# Minibinder variants against a bacterial KilA-N domain protein

The target is a bacterial KilA-N DNA-binding domain-containing protein.

Target sequence: MIDKKLTKIENKIIEVREQKVILDNDVAEIYGVGTKDINRAVKNNRKKFPEGYVFSLSQEEKLEVVKNFHHLEKIKFSPQLPKAFTEKGLYMLATILKSPMAT

Starting binder, the first reference: PRRRGANYTRATFVLRNAEAYNGPDALERARAYRETFLDIADRFEDEDEEFVEAMKEMAEEFRREIERVKRERAAQ

The two are predicted to dock like this:
């Protein structure tokens, strides 16, 4: 059912800096790629991600989201700070990952 | 927390389901992606002109991909 799939995505949306975002590990799961692929896509296409599309969490922000969202508990011990994708960031990322020129 | 997902999840769901729904059929995937990027462009039309243009450019890439696939199938 389409509503169950929408609910699965909705459960990954969190709020950071008063913005709805999805963290890179969850974005990777949504798009069916690895987190390294996500980070590589942003790194290789920085012009497509002006401020307000993607940002790295501070350490304090990371601790806060891990504390408040059970599905994020696994990132607690990662040495890296996760990247947060806003809605526009998520769609811009799709233009890279789903481009017919990505061959 | 605010009602999450209404704006995020619809377009993401279509992008995800285009792959799951259409499988390996490149023509149907390209059609679904084109329509989705146009829908996204419409949603942001009055908010962010540069973002809207990027979405429209992506939709145009898929329009060209649709034509490319049609020509390949006609040549087979």
């Amino acid at each position: 059912m389409i509503d169950k799939k929408l609910t699965k995505i909705e459960n990954k949306i969190i709020e950071v800096r008063e913005q709805k975002v999805i963290l890179d590990n969850d974005v990777a799961e949504i798009y069916g790629v690895g987190t390294k692929d996500i980070n590589r896509a942003v790194k290789n296409n920085r012009k497509k991600f002006p401020e307000g599309y993607v940002f790295s969490l501070s350490q304090e922000e990371k601790l806060e989201v891990v504390k408040n969202f059970h599905h994020l508990e696994k990132i607690k011990f990662s040495p890296q700070l996760p990247k947060a994708f806003t809605e526009k960031g998520l769609y811009m990322l799709a233009t890279i990952l789903k481009s017919p020129m990505a061959t | 927390p605010r009602r999450r997902g209404a704006n995020y999840t619809r377009a993401t769901f279509v992008l995800r389901n285009a792959e799951a729904y259409n499988g390996p059929d490149a023509l149907e995937r390209a059609r679904a992606y084109r329509e989705t990027f146009l829908d996204i462009a419409d949603r942001f039309e009055d908010e962010d002109e540069e973002f809207v243009e990027a979405m429209k450019e992506m939709a145009e890439e898929f329009r060209r991909e649709i034509e490319r696939v049609k020509r390949e199938r006609a040549a087979q």

All structures here are predicted, and every statement about binding is computed from their interfaces rather than measured.

## Round 1

The binder receives asparagine in place of Phe44 and tryptophan in place of Asp48. Phe44, in helix 2, lies against target Glu87, Lys88 and Tyr91, while Asp48, in the following loop, forms a salt bridge with Lys88.

The pair is predicted to weaken binding greatly. No reliable pose emerges, plausibly because an aromatic contact and a neighboring charge pair disappear together.

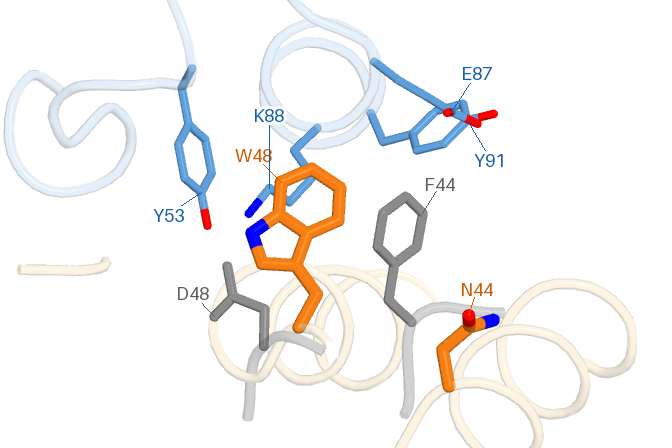
Asn44 and Trp48 overlaid on the reference pose by target Tyr53, Glu87, Lys88 and Tyr91, with old side chains gray, new ones orange and target residues blue. These views use one predicted model apiece and draw its polar contacts as dashes; the discussion ignores those that don't recur across predictions.

## Round 2

This round puts glycine in place of Ala11, a helix 1 residue with no stable target contact, and tryptophan in place of Glu61. In helix 3, Glu61 hydrogen-bonds to target Ser99 and touches Pro100.

Predicted binding weakens sharply. Trp61 only grazes target Lys98 and Ala102, the binder shifts, and other helix 3 contacts with Ser99 and Pro100 vanish. Losing the hydrogen bond may contribute, as may glycine's tendency to loosen helices.

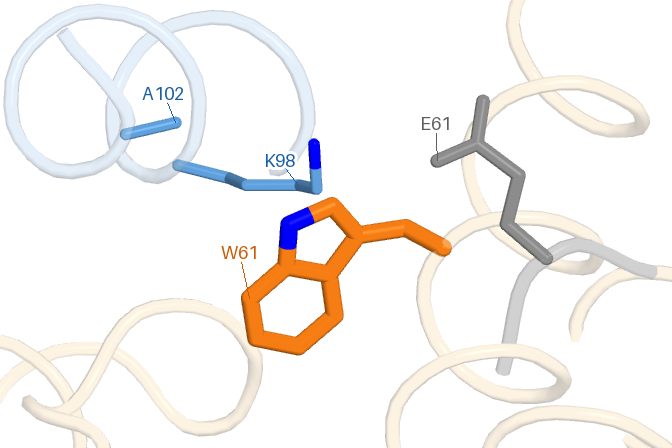
Tryptophan in place of Glu61 near target Lys98 and Ala102, with the old binder overlaid on the new pose.

## Round 3

The mutations are asparagine in place of Asp48, the partner of target Lys88, and leucine in place of Phe51. From helix 3, Phe51 reaches target Tyr53, Lys88, Tyr91 and Met92.

Together they are predicted to weaken binding severely, leaving the binder's placement uncertain. Asparagine cannot form a salt bridge, and leucine probably covers less of this largely hydrophobic patch.

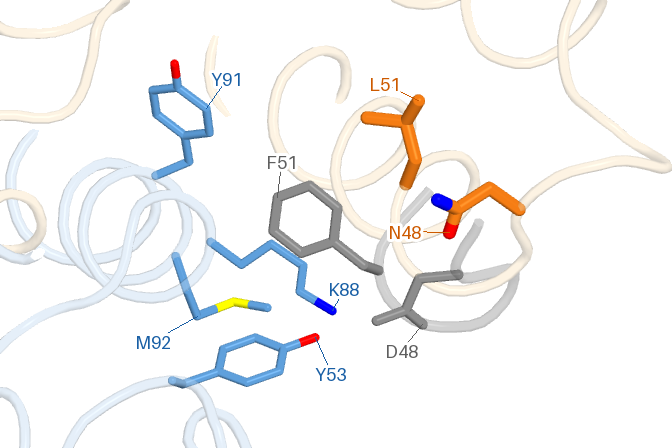
Asn48 and Leu51 overlaid on the reference pose beside target Tyr53, Lys88, Tyr91 and Met92.

## Round 4

Two side chains grow, with tyrosine in place of Ile40 and tryptophan in place of Phe62. Ile40, in helix 2, meets target Tyr91, and Phe62, in helix 3, meets target Lys98 and Pro100.

The change is predicted to weaken binding substantially. Tyr40 retains Tyr91, but Trp62 keeps only Lys98. The binder shifts, bringing helix 1 against target Leu6, Ile9 and Ile13. The added bulk may prevent a close fit despite these new contacts.

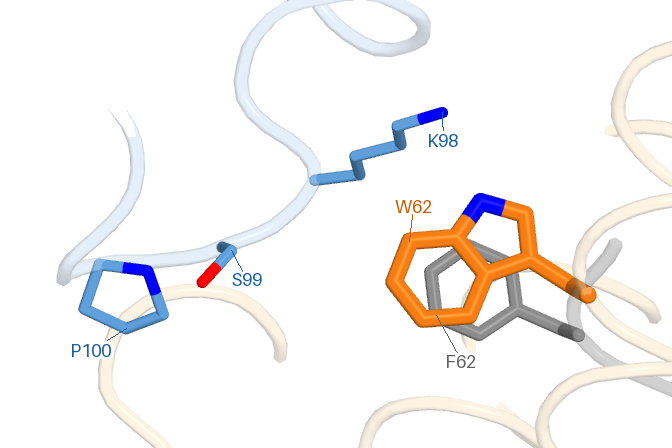
Tryptophan in place of Phe62, with target Lys98, Ser99 and Pro100.

## Round 5

The binder takes serine in place of Thr12, which has no lasting target contact from helix 1, and alanine in place of Met58, which touches target Thr95 and Ser99 from helix 3.

This pair is predicted to strengthen binding, and both mutations enter the reference. Ala58 still meets Thr95, while Ser12 brushes target Leu6 and Ile9. Smaller side chains may let the helices settle more easily, although the contacts offer no clear explanation.

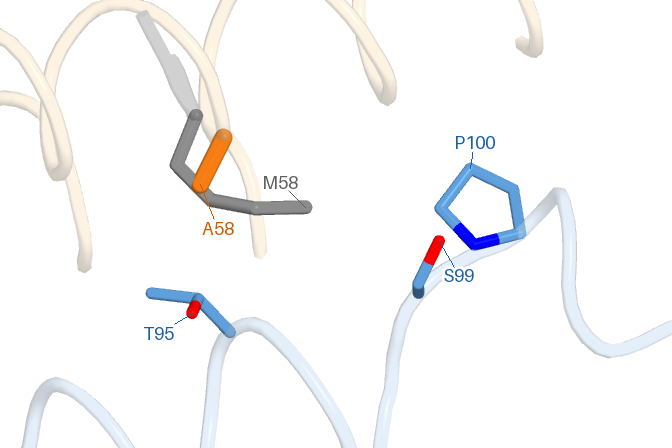
Alanine in place of Met58, with target Thr95, Ser99 and Pro100.

## Round 6

Next come glutamine in place of Phe44 and glycine in place of Asp48. Both original residues contact target Lys88, and Phe44 also touches Glu87 and Tyr91.

Binding is predicted to weaken greatly, with no dependable pose. As in round 1, a polar amide is probably a poor substitute for the ring, and the salt bridge is again removed.

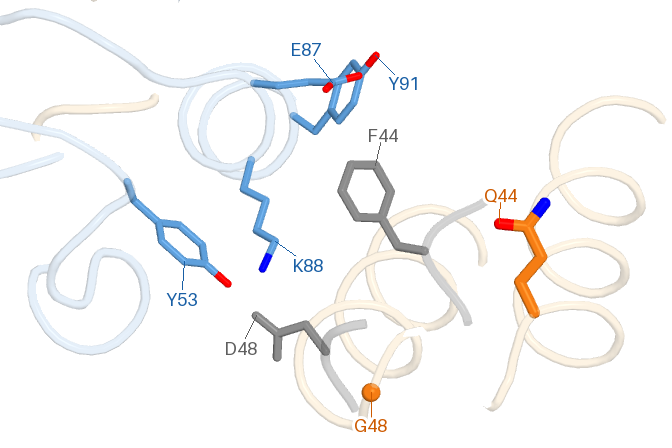
Gln44 and Gly48 overlaid on the reference pose by target Tyr53, Glu87, Lys88 and Tyr91.

## Round 7

This variant has valine in place of Phe13 and isoleucine in place of Phe62. Phe13, in helix 1, skims target Tyr91, and Phe62 rests on target Pro100.

A large weakening of binding is predicted. Neither new residue holds a contact, and in the shifted pose binder Glu61 and Glu65 release the target's Ser99–Pro100 stretch. The shorter, beta-branched side chains may lack reach and suit helices less well.

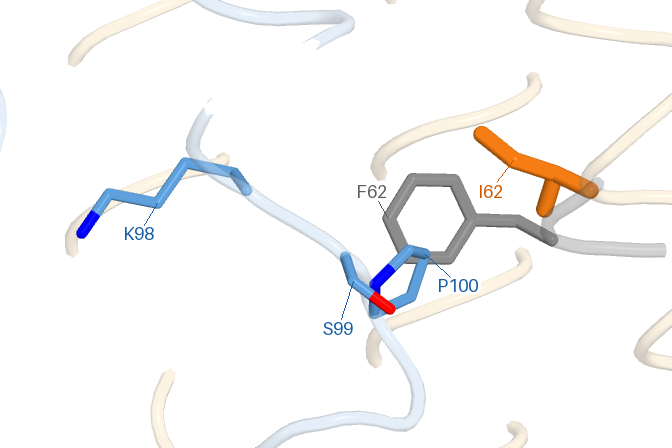
Isoleucine in place of Phe62, with target Lys98, Ser99 and Pro100.

## Round 8

The binder carries tyrosine in place of Phe44, which meets target Glu87, Lys88 and Tyr91, and leucine in place of Asp48, which pairs with Lys88.

These mutations are predicted to weaken binding sharply, and the pose is unresolved. Keeping a ring at position 44 is therefore not enough here. The extra hydroxyl, the missing charge or both could be responsible.

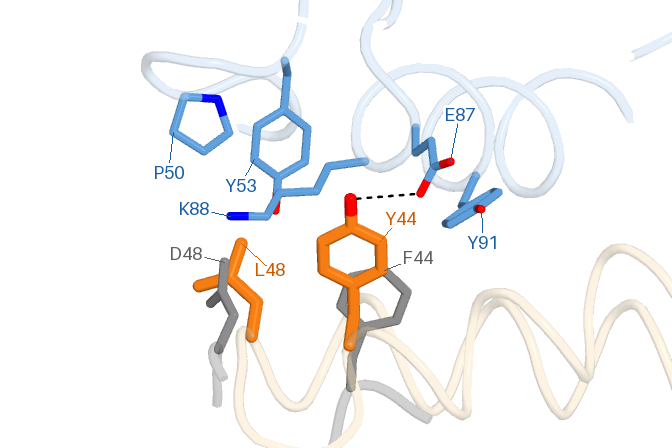
Tyr44 and Leu48 with target Pro50, Tyr53, Glu87, Lys88 and Tyr91.

## Round 9

Two acidic residues change, with alanine in place of Glu19 and glutamine in place of Glu65. Glu19, in helix 1, forms a salt bridge with target Lys5, and Glu65, in helix 3, touches target Pro100.

Modelled binding becomes much weaker. Neither replacement engages the target steadily, and binder Glu61 and Phe62 lose Pro100 as the pose moves. The glutamates may help orient the binder on a lysine-rich target.

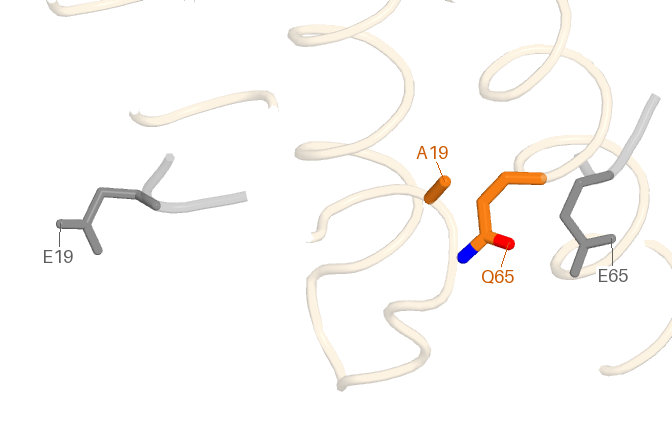
Ala19 and Gln65, with the old binder overlaid on the new pose.

## Round 10

The round tests tyrosine in place of Arg10 and glutamine in place of Phe37. Arg10, in helix 1, lies against target Glu87, while Phe37, in helix 2, covers target Ala94 and Thr95.

The combination is predicted to weaken binding severely and yields no trustworthy pose. Possible causes are the loss of nonpolar cover over the target helix and a poor fit for the rigid tyrosine.

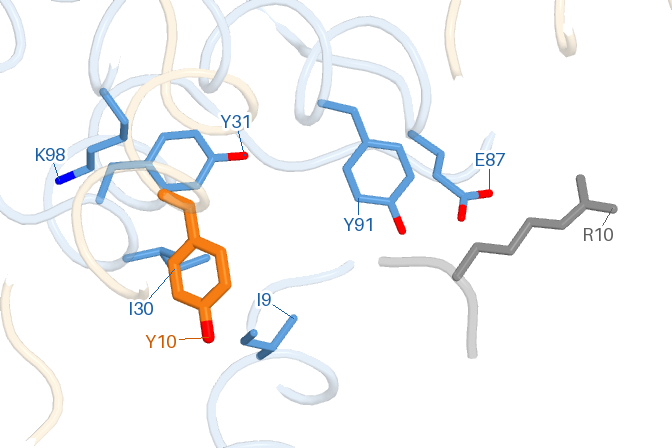
Tyr10 overlaid on the reference pose, with target Ile9, Ile30, Tyr31, Glu87, Tyr91 and Lys98.

## Round 11

Helix 1 receives glutamate in place of Asn7 and lysine in place of Arg10. Asn7 lightly touches target Lys20 and Glu87, and Arg10 also contacts Glu87.

Predicted binding is essentially unchanged, so the reference stays. Neither new residue makes a persistent contact, suggesting that the original contacts contribute little in this pose.

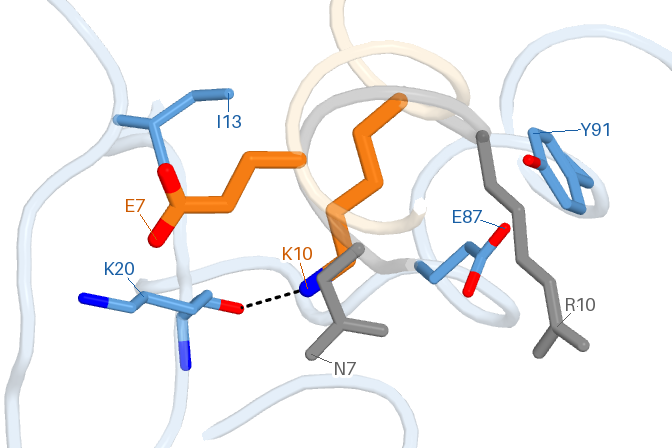
Glu7 and Lys10 with target Ile13, Lys20, Glu87 and Tyr91.

## Round 12

The mutations put tryptophan in place of both Arg4 and Glu19. Arg4, in the opening loop, grazes target Lys20, and Glu19 pairs with target Lys5.

They are predicted to weaken binding greatly, and the binder cannot be placed reliably. The Lys5 salt bridge is removed, as in round 9, which hints that it matters, though two bulky rings could also interfere.

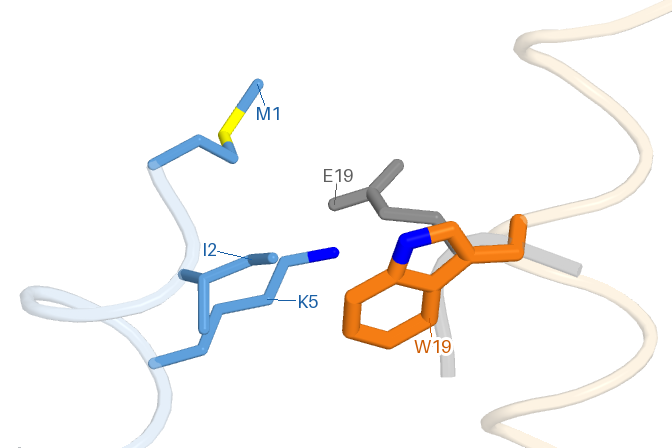
Trp19 overlaid on the reference pose near target Met1, Ile2 and Lys5.

## Round 13

Helix 2 takes phenylalanine in place of Ile40 and methionine in place of Phe44. Both original residues touch target Tyr91, with Phe44 also reaching Glu87 and Lys88.

The prediction is far weaker binding, without a settled pose. Hydrophobicity alone seems insufficient: a ring at position 40 may crowd Tyr91, and flexible methionine lacks phenylalanine's flat face.

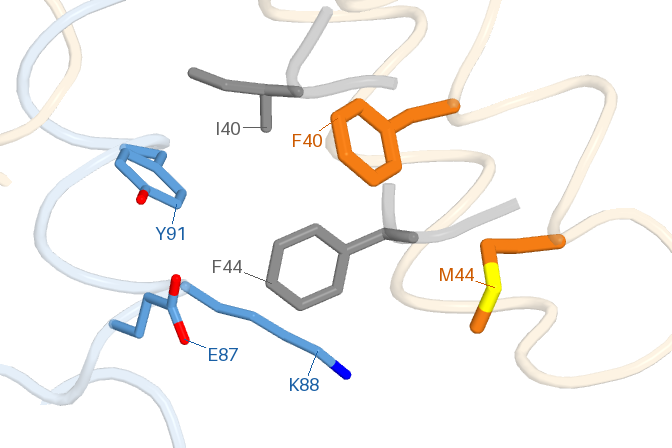
Phe40 and Met44 overlaid on the reference pose by target Glu87, Lys88 and Tyr91.

## Round 14

Here the binder has lysine in place of Asn7, which brushes target Lys20 and Glu87, and methionine in place of Phe51, which sits among target Tyr53, Lys88 and Tyr91.

This is predicted to weaken binding substantially. Lys7 finds no regular partner, and Met51 keeps Tyr53 and Lys88 but loses Tyr91. Binder Phe44 and Met55 also lose target Glu87 and Met92, respectively, so the Phe51 ring may organize the surrounding packing.

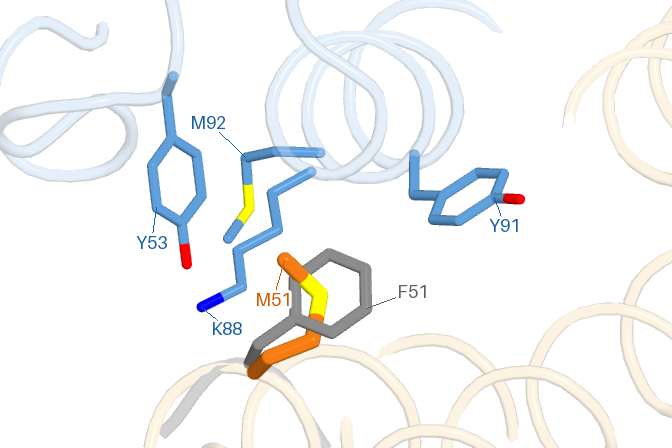
Methionine in place of Phe51, with target Tyr53, Lys88, Tyr91 and Met92.

## Round 15

Helix 3 receives valine in place of Phe51 and leucine in place of Phe62. The first ring contacts target Tyr53, Lys88 and Tyr91, and the second target Pro100.

Computed binding weakens sharply. The binder adopts a different pose, with Val51 against target Lys48 and Met92 and Leu62 lacking a stable contact. The smaller aliphatic groups probably cannot hold the helix as the rings do.

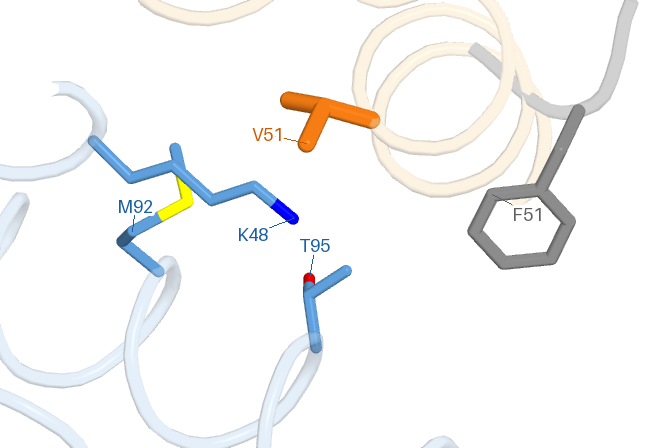
Valine in place of Phe51 near target Lys48, Met92 and Thr95, with the old binder overlaid on the new pose.

## Round 16

The variant has threonine in place of Gly23, in the loop after helix 1, and serine in place of Val52, in helix 3. Neither original residue contacts the target consistently.

The pair is predicted to strengthen binding and joins the reference. Thr23 only skims target Met101, and Ser52 has no steady partner, so the effect is probably indirect. The pose shifts, bringing binder Val14 onto target Ile30 and binder Tyr21 onto target Tyr31 and Val33. This packing may outweigh the contacts that binder Tyr33, Ala54 and Glu61 lose with target Lys98, Met92 and Ser99, respectively.

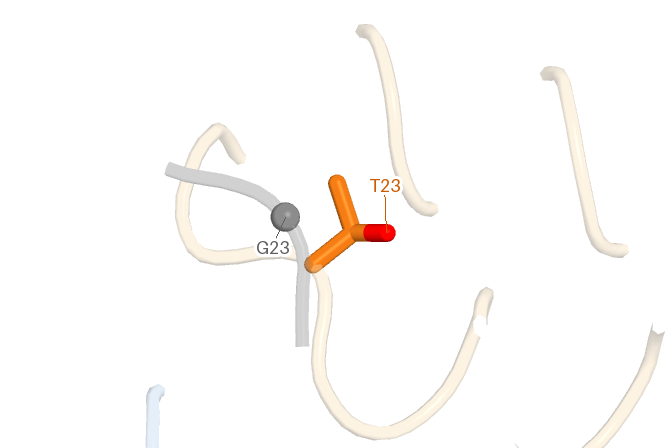
Threonine in place of Gly23, with the old binder overlaid on the new pose.

## Round 17

The mutations are asparagine in place of Tyr8, in helix 1, and alanine in place of Ile40. In the reference, Tyr8 touches target Leu6 and Ile40 touches target Tyr91.

Binding is predicted to strengthen, and both are carried forward. Asn8 has no lasting contact, while Ala40 still meets Tyr91. Binder Phe13 gains target Glu87 and Leu90, and binder Val14 gains target Ile22. Meanwhile binder Phe44 loses Tyr91, and binder Tyr21 loses a hydrogen bond to the target's Lys98 backbone. Less bulk at one or both positions may let helix 1 sit closer.

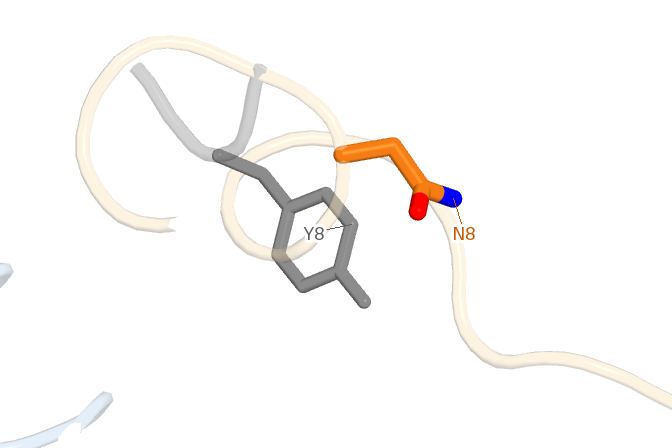
Asparagine in place of Tyr8, with the old binder overlaid on the new pose.

## Round 18

This round puts arginine in place of Tyr21 and glutamine in place of Arg29. Tyr21, in helix 1, contacts target Tyr31, Val33 and Leu97 through Pro100, while Arg29, in helix 2, meets target Ser99.

The result is a large predicted weakening of binding. Arg21 keeps Tyr31 and hydrogen-bonds to the Leu97 backbone, and Gln29 grazes target Lys98. Binder Asn17 gains Tyr31, but binder Asn22 loses its hydrogen bond to that residue's backbone, and binder Val14 leaves target Ile22. Arginine probably fills this site less well than a ring.

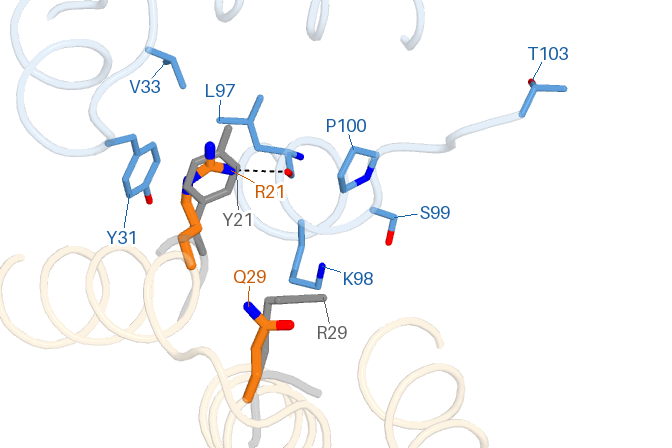
Arg21 and Gln29 with target Tyr31, Val33 and Leu97 through Pro100.

## Round 19

The binder takes histidine in place of Tyr21, which spans target Tyr31, Val33 and Leu97 through Pro100, and tyrosine in place of Met55, which meets target Tyr91 and Met92 from helix 3.

These mutations are predicted to weaken binding greatly, and no convincing pose remains. Histidine may be too small and polar for its site, or tyrosine too bulky for methionine's space.

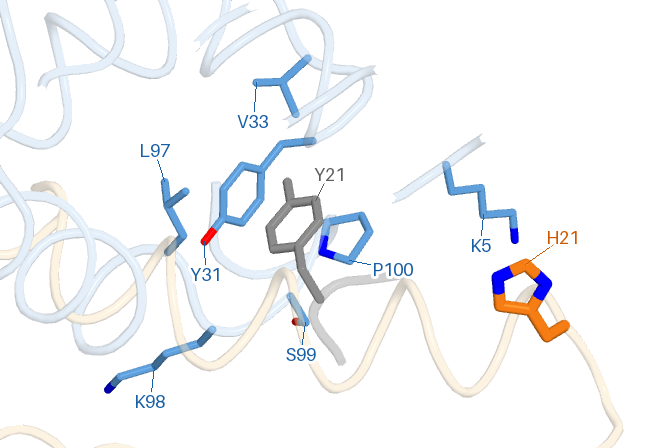
His21 overlaid on the reference pose, with target Lys5, Tyr31, Val33 and Leu97 through Pro100.

## The resulting design

The round 17 variant is the best overall, with far stronger predicted binding than the start. Its new residues are Asn8, Ser12, Thr23, Ala40, Ser52 and Ala58.

Final sequence: PRRRGANNTRASFVLRNAEAYNTPDALERARAYRETFLDAADRFEDEDEEFSEAMKEAAEEFRREIERVKRERAAQ

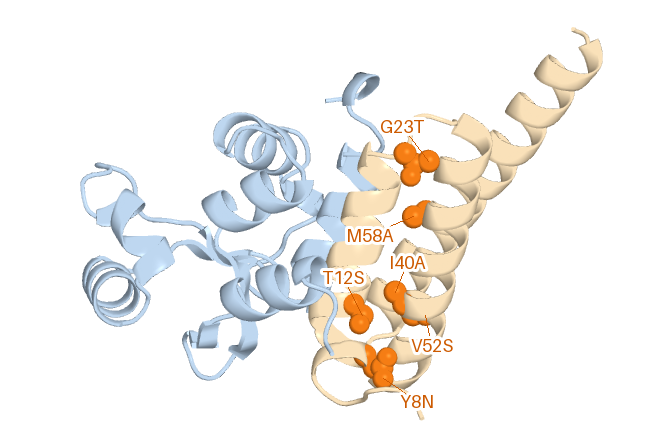
The final complex, with the target pale blue, the binder pale orange and side chains that differ from the start as orange spheres.

## What the predictions favor

Because every round changes two residues, preferences at single positions are inferences.

Along the target helix from Glu87 to Thr95, the predictions favor phenylalanine at binder positions 37, 44 and 51 and methionine at 55. Binder Arg10 and Arg43 border this core by pairing with target Glu87, as binder Asp48 does with target Lys88. Alanine suffices at positions 40 and 58.

Helix 1 supplies a second surface. Binder Ala11, Val14, Leu15 and Ala18 cover a nonpolar patch around target Ile9 and Ile30, and binder Phe13 meets target Leu90 and Tyr91. The models favor tyrosine at 21, between target Tyr31 and the Lys98–Pro100 loop, and glutamate at 19, opposite target Lys5.

The predictions argue against replacing the rings at binder positions 21, 37, 44, 51 and 62, even with other hydrophobic groups where those are tried. They also disfavor adding a ring at 40 or removing the acids at 19 and 48. The predicted gains come with smaller side chains or peripheral mutations that leave the aromatic core and its salt bridges intact.